# Variants of an Antibody Fv Against an LSM Domain Protein

The target is an LSM domain-containing protein from Streptosporangiaceae.

Target sequence: MADVDVWMYELSSVEGKQQRVTVHLHGGQSLKGAVVQLDRTRNTVVLDEYAHGSASTRHASPVHTILLTAIQAVTIHQEE

Starting design, an antibody Fv with each chain numbered sequentially: VH: EVQLVQSGAEVKKPGASVKVSCKASGYTFTGYSHYWVRQAPGQGLEWIGEIFALLDDINFNEKFKSRATLTVDTSTSTAYLELSSLRSEDTAVYYCARNSSMDYWGQGTLVTVSS VL: DIQMTQSPSSLSASVGDRVTITCKASQNITFFLAWFQQKPGKAPKGLIRSADYLLSGVPSRFSGSGSGTDFTLTISSLQPEDFATYYCQQSDTTPHTFGQGTKVEIK

All structures and binding outcomes here are computed estimates, not measurements, and only experiments could confirm them.

## CDR-H1, CDR-H2 and the light-chain side

What happens when VH carries Ser33Tyr and Phe52Gln together? In the starting design, Ser33 in CDR-H1 hydrogen-bonds to the target's Gln37 through both its backbone and its side chain. Phe52 in CDR-H2 lays its ring against the target's Arg42.

Result: The variant ranks far worse, so the starting design remains the best design so far. The model cannot place either new side chain reliably, so the new contacts are unknown. One plausible reason is size: Tyr is much bulkier than Ser and may not fit where Ser33 sits close to Gln37.

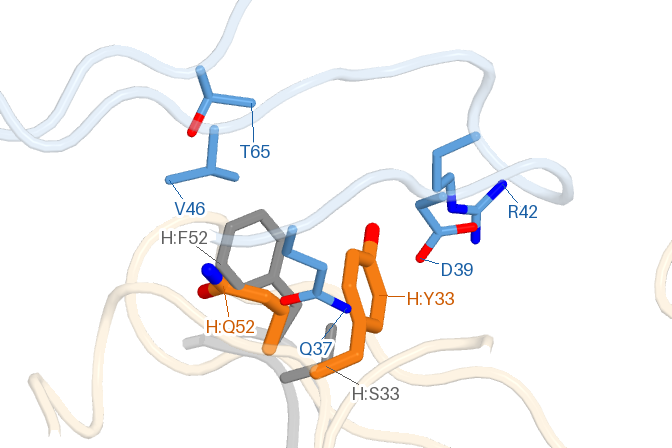
Close-up of VH Ser33Tyr and Phe52Gln near target residues Gln37, Asp39, Arg42, Val46 and Thr65, with the old side chains gray, the new ones orange and the target's residues blue. Throughout, dashed lines are the polar contacts of just the one model drawn; only those that persist from model to model count as bonds in the text.

How does the design respond to VH Tyr27His combined with VL Arg49Asn? Tyr27, in CDR-H1, has no lasting contact with the target. Arg49, a VL framework residue, is busy: its side chain hydrogen-bonds to the backbone of the target's Ser12 and Glu15, and it packs against Glu15 and forms a salt bridge with it.

Result: Predicted affinity is lower, and the best design so far is unchanged. Neither substituted residue has a dependable modelled position. Asn is neutral, so the loss of charge pairing with Glu15 probably contributes.

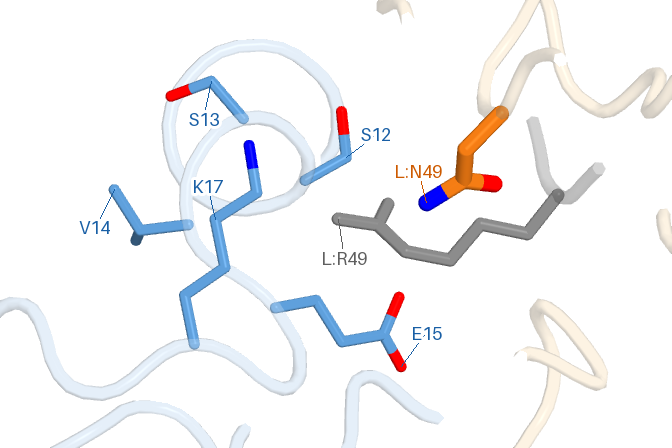
Close-up of VL Arg49Asn near target residues Ser12, Ser13, Val14, Glu15 and Lys17.

What do VL Phe32Tyr and Asp92Arg do as a pair? Phe32 in CDR-L1 packs on the target's Met8 and Arg40. Asp92 in CDR-L3 forms a salt bridge with the same Arg40.

Result: The modelled interaction gets much weaker, and the variant is set aside. Its interface is not predicted with confidence. Asp92Arg swaps a negative charge for a positive one beside the target's Arg40, so repulsion is a likely factor, although the pair does not isolate it.

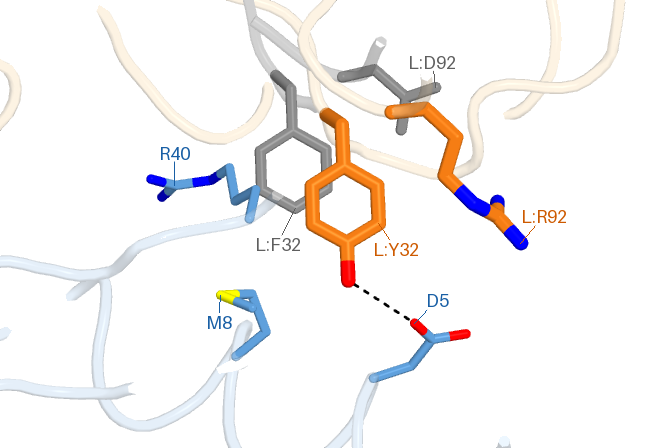
Close-up of VL Phe32Tyr and Asp92Arg near target residues Asp5, Met8 and Arg40.

## CDR-H2, CDR-H3 and the Val36 contact

What if two CDR-H2 residues change modestly, with VH Leu55Val and Asp57Glu? Leu55 only grazes the target's Arg42 and Thr65. Asp57 packs on Arg42 and forms a salt bridge with it.

Result: Predicted affinity falls sharply, and the best design so far stays in place. The pose is too uncertain to show what replaces the old contacts. Glu keeps the negative charge but is longer than Asp, so it may not meet Arg42 in the same way; Leu55Val could also share the blame.

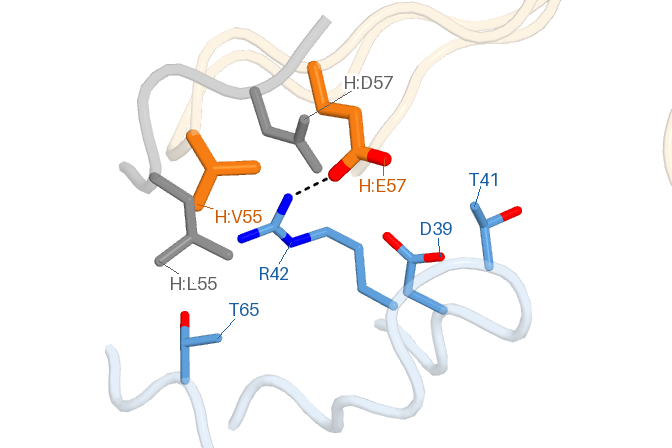
Close-up of VH Asp57Glu and Leu55Val near target residues Asp39, Thr41, Arg42 and Thr65.

What is the effect of VH Asn99Gln with VL Asp92Thr? Asn99 in CDR-H3 packs on the target's Gln37, while Asp92 pairs with the target's Arg40 through a salt bridge.

Result: This variant ranks worse and is not carried forward. Again, the model offers no trustworthy view of the new side chains. Gln is longer than Asn, and the extra length may be hard to accommodate against Gln37.

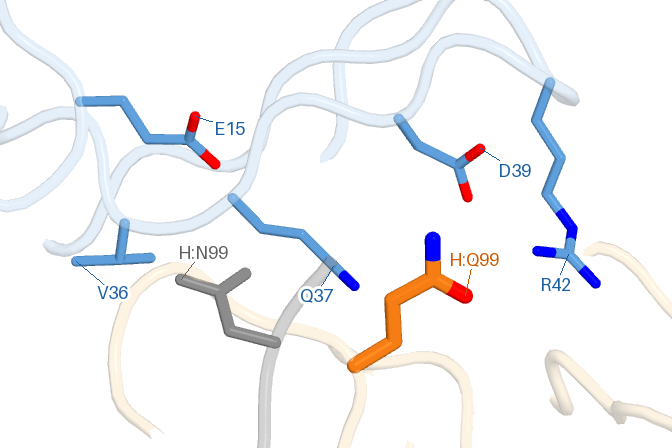
Close-up of VH Asn99Gln near target residues Glu15, Val36, Gln37, Asp39 and Arg42.

How does VH fare with Tyr32Asp and Glu50Pro? Tyr32 in CDR-H1 packs on the target's Val36. Glu50 in CDR-H2 forms a salt bridge with the target's Arg42 but also lies close to Asp39, which carries the same negative charge.

Result: The variant ranks far lower, leaving the best design so far as it was. No reliable contacts can be read for Asp32 or Pro50. A charged Asp is poorly suited to the hydrophobic Val36, and this probably accounts for part of the drop.

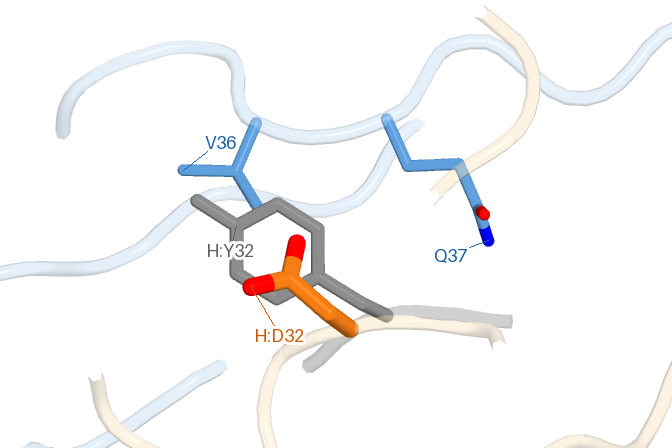
Close-up of VH Tyr32Asp near target residues Val36 and Gln37, with the variant laid onto the earlier design's pose.

## CDR-H1 paired with light-chain changes

What changes with VH Tyr32Val and VL Asp92Thr? The starting residues are the ones already met: Tyr32 against the target's Val36, and Asp92 in its salt bridge with Arg40.

Result: Predicted affinity is about the same, and the starting design is retained. Val32 packs on Val36 and Gln37. Thr92 gives up the salt bridge but packs on Arg40, and its backbone hydrogen-bonds to the target's Thr41. The backbone of VH Ser100 also gains a hydrogen bond to Gln37. These new contacts may offset the lost charge pairing.

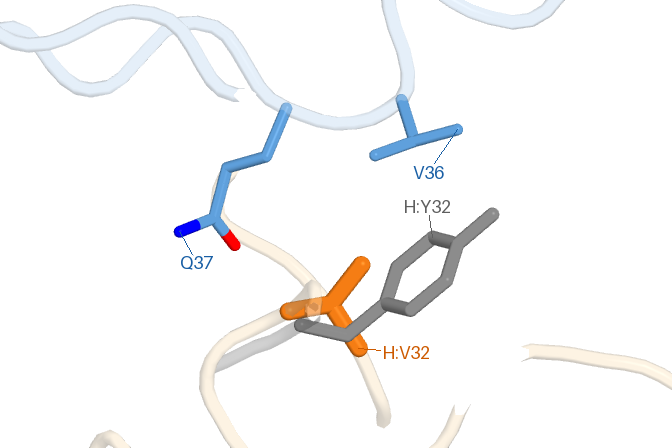
Close-up of VH Tyr32Val near target residues Val36 and Gln37.

What follows from VH Gly31Phe together with VL Arg49Ser? Gly31 in CDR-H1 comes only marginally near the target's Val36, Gln37, Val46 and Val63. Arg49 holds its salt bridge with Glu15 and its hydrogen bonds to the backbone of Ser12 and Glu15.

Result: The modelled interaction gets weaker, so nothing is carried forward. The new residues cannot be placed with confidence. Ser, like Asn at this position, has no charge to pair with Glu15, which is a reasonable partial explanation.

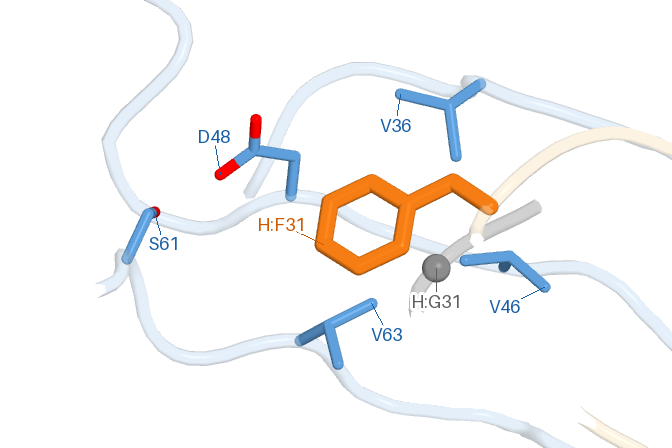
Close-up of VH Gly31Phe near target residues Val36, Val46, Asp48, Ser61 and Val63.

What does the combination of VH Tyr32Leu and VL Phe32Tyr do? VH Tyr32 packs on the target's Val36, and VL Phe32 packs on Met8 and Arg40.

Result: The variant ranks better and becomes the best design so far. VH Leu32 packs on Val36 and Gln37. VL Tyr32 keeps the packing on Met8 and Arg40 and adds a hydrogen bond to the target's Asp5. Elsewhere, VH Ser33 gains a hydrogen bond to Arg42, the backbone of VH Ser100 gains one to Gln37, and VL Phe31 now packs on Asp5. The hydroxyl that Tyr adds to the ring of Phe likely explains the new bond to Asp5, but the gain in rank belongs to the pair.

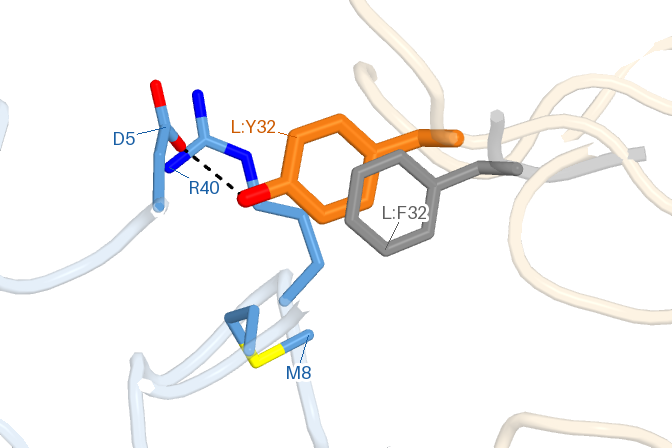
Close-up of VL Phe32Tyr near target residues Asp5, Met8 and Arg40.

What happens in this new background with VH Leu55Glu and VL Asp92Gln? Leu55 barely meets the target's Arg42, while Asp92 still has its salt bridge with Arg40.

Result: Predicted affinity drops, and the best design so far stands. Glu55 still only skims Arg42, and Gln92 makes little contact with Arg40. The hydrogen bond from the backbone of VH Ser100 to Gln37 is also lost. Neutral Gln cannot form the salt bridge, which may contribute here, even though Thr92 came with little net change in its own pairing.

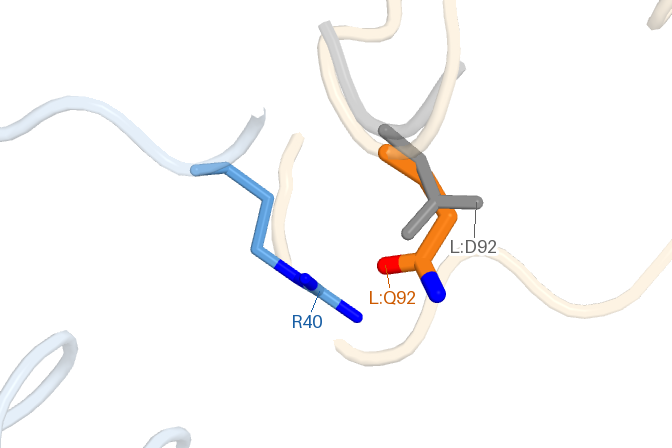
Close-up of VL Asp92Gln near target residue Arg40.

## CDR-L2 and the target's helix

How do VH Ser33Asn and VL Tyr53Arg act together? Ser33 hydrogen-bonds to the target's Gln37 through backbone and side chain, and to Arg42. Tyr53 in CDR-L2 packs on the target's Tyr9, Ser12 and Ser13.

Result: Predicted affinity rises, and both substitutions are carried forward. Asn33 keeps the backbone bond to Gln37, packs on that residue and hydrogen-bonds to Asp39. Arg53 retains the packing of Tyr53 and adds side-chain hydrogen bonds to Ser12 and to the backbone of Tyr9. VH Gly26 and Arg98 gain hydrogen bonds to Ser56 and to the backbone of Ser54, while VL Ser50 loses one to Ser12. The polar side chain of Arg probably helps at this polar stretch, but the variant does not separate it from Asn33.

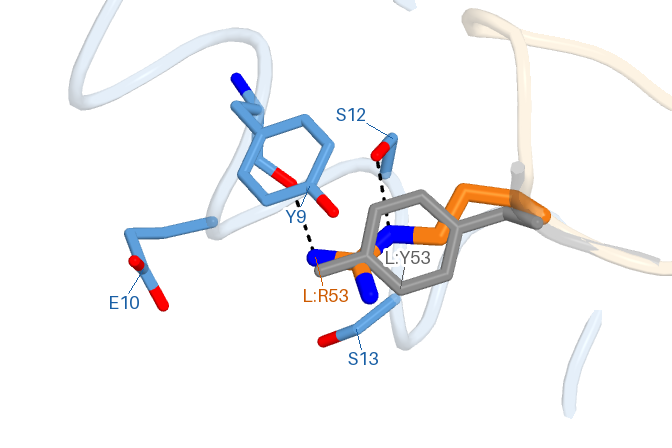
Close-up of VL Tyr53Arg near target residues Tyr9, Glu10, Ser12 and Ser13.

What results from VL Arg53Ile and Thr94Leu? Arg53 now has the packing and hydrogen bonds just described, and Thr94 in CDR-L3 merely brushes the target's Thr41.

Result: The variant ranks lower and is dropped. Ile53 still packs on Tyr9, Ser12 and Ser13 but makes no hydrogen bonds, as expected of a hydrocarbon side chain. Leu94 packs on Thr41, and VL Ser50 regains its bond to Ser12. The VH Gly26 and Arg98 hydrogen bonds disappear.

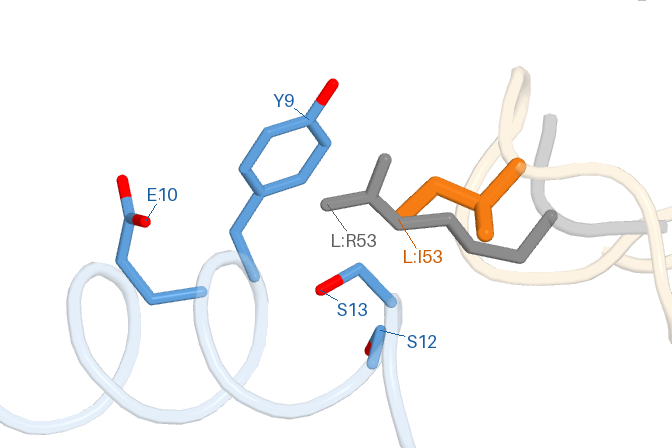
Close-up of VL Arg53Ile near target residues Tyr9, Glu10, Ser12 and Ser13.

## CDR-H3 and the Gln37 to Arg40 strand

What do VH Asn33Thr and Ser100Gln do together? Asn33 touches the target's Gln37 and Asp39. Ser100 in CDR-H3 hydrogen-bonds to Gln37 through its backbone and to the backbone of Leu38 through its side chain.

Result: The modelled interaction gets stronger, and this becomes the best design so far. Thr33 keeps the backbone bond to Gln37, and its side chain hydrogen-bonds to Gln37 and Asp39. Gln100 exchanges the old Ser100 bonds for packing on Asp39 and Arg40 and a hydrogen bond to the backbone of Arg40. Gln's longer side chain may explain this extended reach.

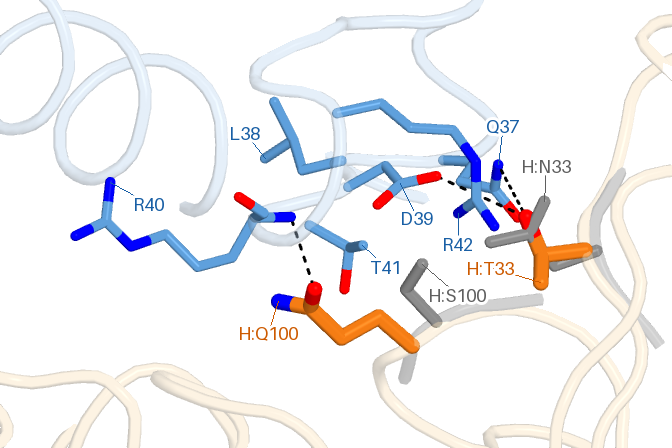
Close-up of VH Ser100Gln and Asn33Thr near target residues Gln37, Leu38, Asp39, Arg40, Thr41 and Arg42.

What if VH takes Phe29Met and Gln100Ser? Phe29 in CDR-H1 has no steady target contact. Gln100 has the contacts with Asp39 and Arg40 just gained.

Result: The variant ranks worse, and the best design so far is kept. Met29 also lacks a steady contact, and Ser100 only skims Leu38. VH Leu32, Thr33 and Glu50 gain contacts with Val46, Arg42 and Thr41, but VH Val2 loses its packing on Ser54 and Ala55, and Gly26 loses its bond to Ser56. Ser is probably too short to replace Gln's contacts.

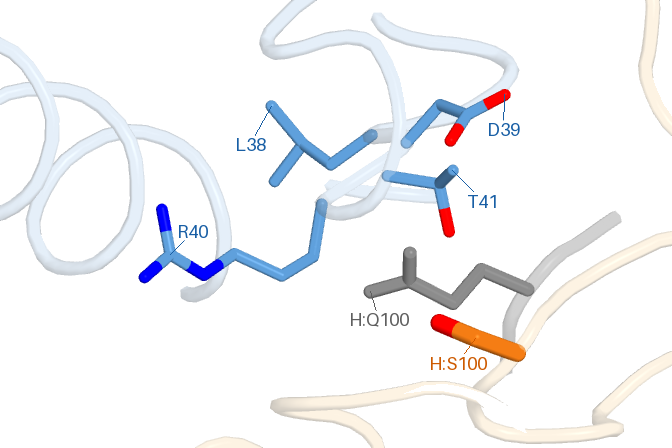
Close-up of VH Gln100Ser near target residues Leu38, Asp39, Arg40 and Thr41.

How does VH Ile58Thr behave alongside VL Arg53Ile? Ile58 in CDR-H2 has no steady target contact, while Arg53 packs on Tyr9, Ser12 and Ser13 and hydrogen-bonds to Ser12 and the backbone of Tyr9.

Result: Predicted affinity is essentially unchanged, so the best design so far is not replaced. Thr58 remains without a steady contact, and Ile53 keeps only the packing. VH Thr28 gains a hydrogen bond to the backbone of Ser61, and VL Arg49 gains one to Ser12, which may compensate. VH Asp103 also comes near the like-charged Glu15.

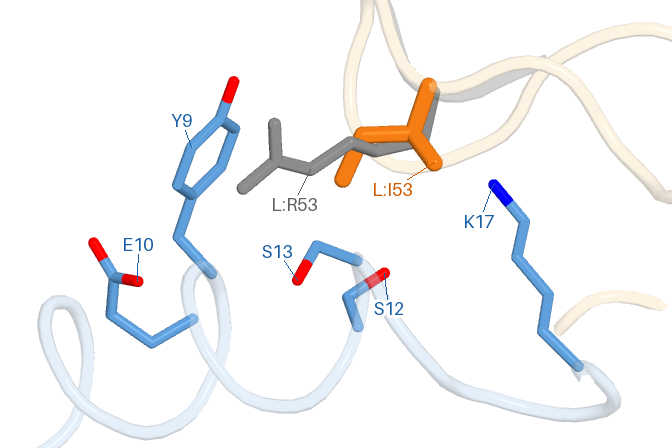
Close-up of VL Arg53Ile near target residues Tyr9, Glu10, Ser12, Ser13 and Lys17.

## The overall best design

The overall best is the variant that introduced VH Thr33 and Gln100. Relative to the start, it carries VH Tyr32Leu, Ser33Thr and Ser100Gln, and VL Phe32Tyr and Tyr53Arg. It ranks far better than the starting design, and its interface is predicted with confidence.

Final design: VH: EVQLVQSGAEVKKPGASVKVSCKASGYTFTGLTHYWVRQAPGQGLEWIGEIFALLDDINFNEKFKSRATLTVDTSTSTAYLELSSLRSEDTAVYYCARNQSMDYWGQGTLVTVSS VL: DIQMTQSPSSLSASVGDRVTITCKASQNITFYLAWFQQKPGKAPKGLIRSADRLLSGVPSRFSGSGSGTDFTLTISSLQPEDFATYYCQQSDTTPHTFGQGTKVEIK

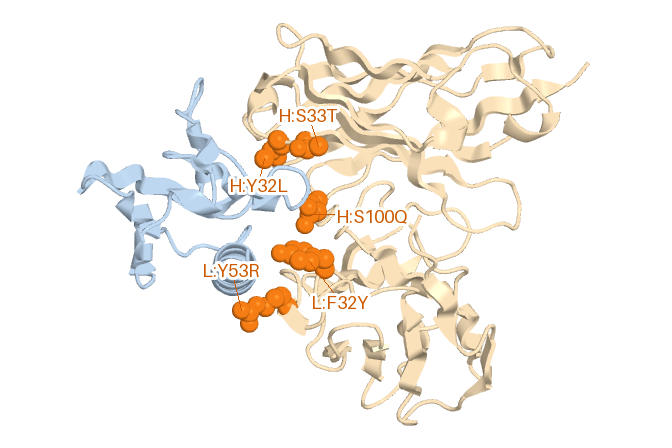
The whole final complex, with the target pale blue, the binder pale orange and the side chains that differ from the start shown as orange spheres.

## What this target wants from a binder

Against the target's Val36 to Arg42 stretch, the predictions favor a hydrophobic residue at VH 32, where Leu and Val both pack on Val36 and Gln37. They favor a small or medium polar residue at VH 33, where Ser, Asn and Thr all hydrogen-bond. At VH 100, Gln appears better than Ser, though every comparison includes a second substitution. VH Asn99 seems worth keeping: Asn99Gln ranks worse alongside Asp92Thr, a change tolerated in another pairing.

Around Arg42, the favored pattern is an acid at VH 50 and 57 and an aromatic at 52. Changes there accompany large predicted losses, but none is tested alone.

On the light chain, Arg49 is best left positively charged to face Glu15. Tyr32 offers a ring for Met8 and Arg40 and a hydroxyl for Asp5. Arg53 adds hydrogen bonds near Tyr9 and Ser12, yet Ile53 ranks about the same in one pairing, so its advantage is uncertain. Asp92 suits Arg40, with Thr a possible substitute.

The predictions advise against a positive charge at VL 92, a neutral residue at VL 49, an acid at VH 32 and a bulky aromatic at VH 33. Since substitutions always came in pairs, each of these is a lead to test singly.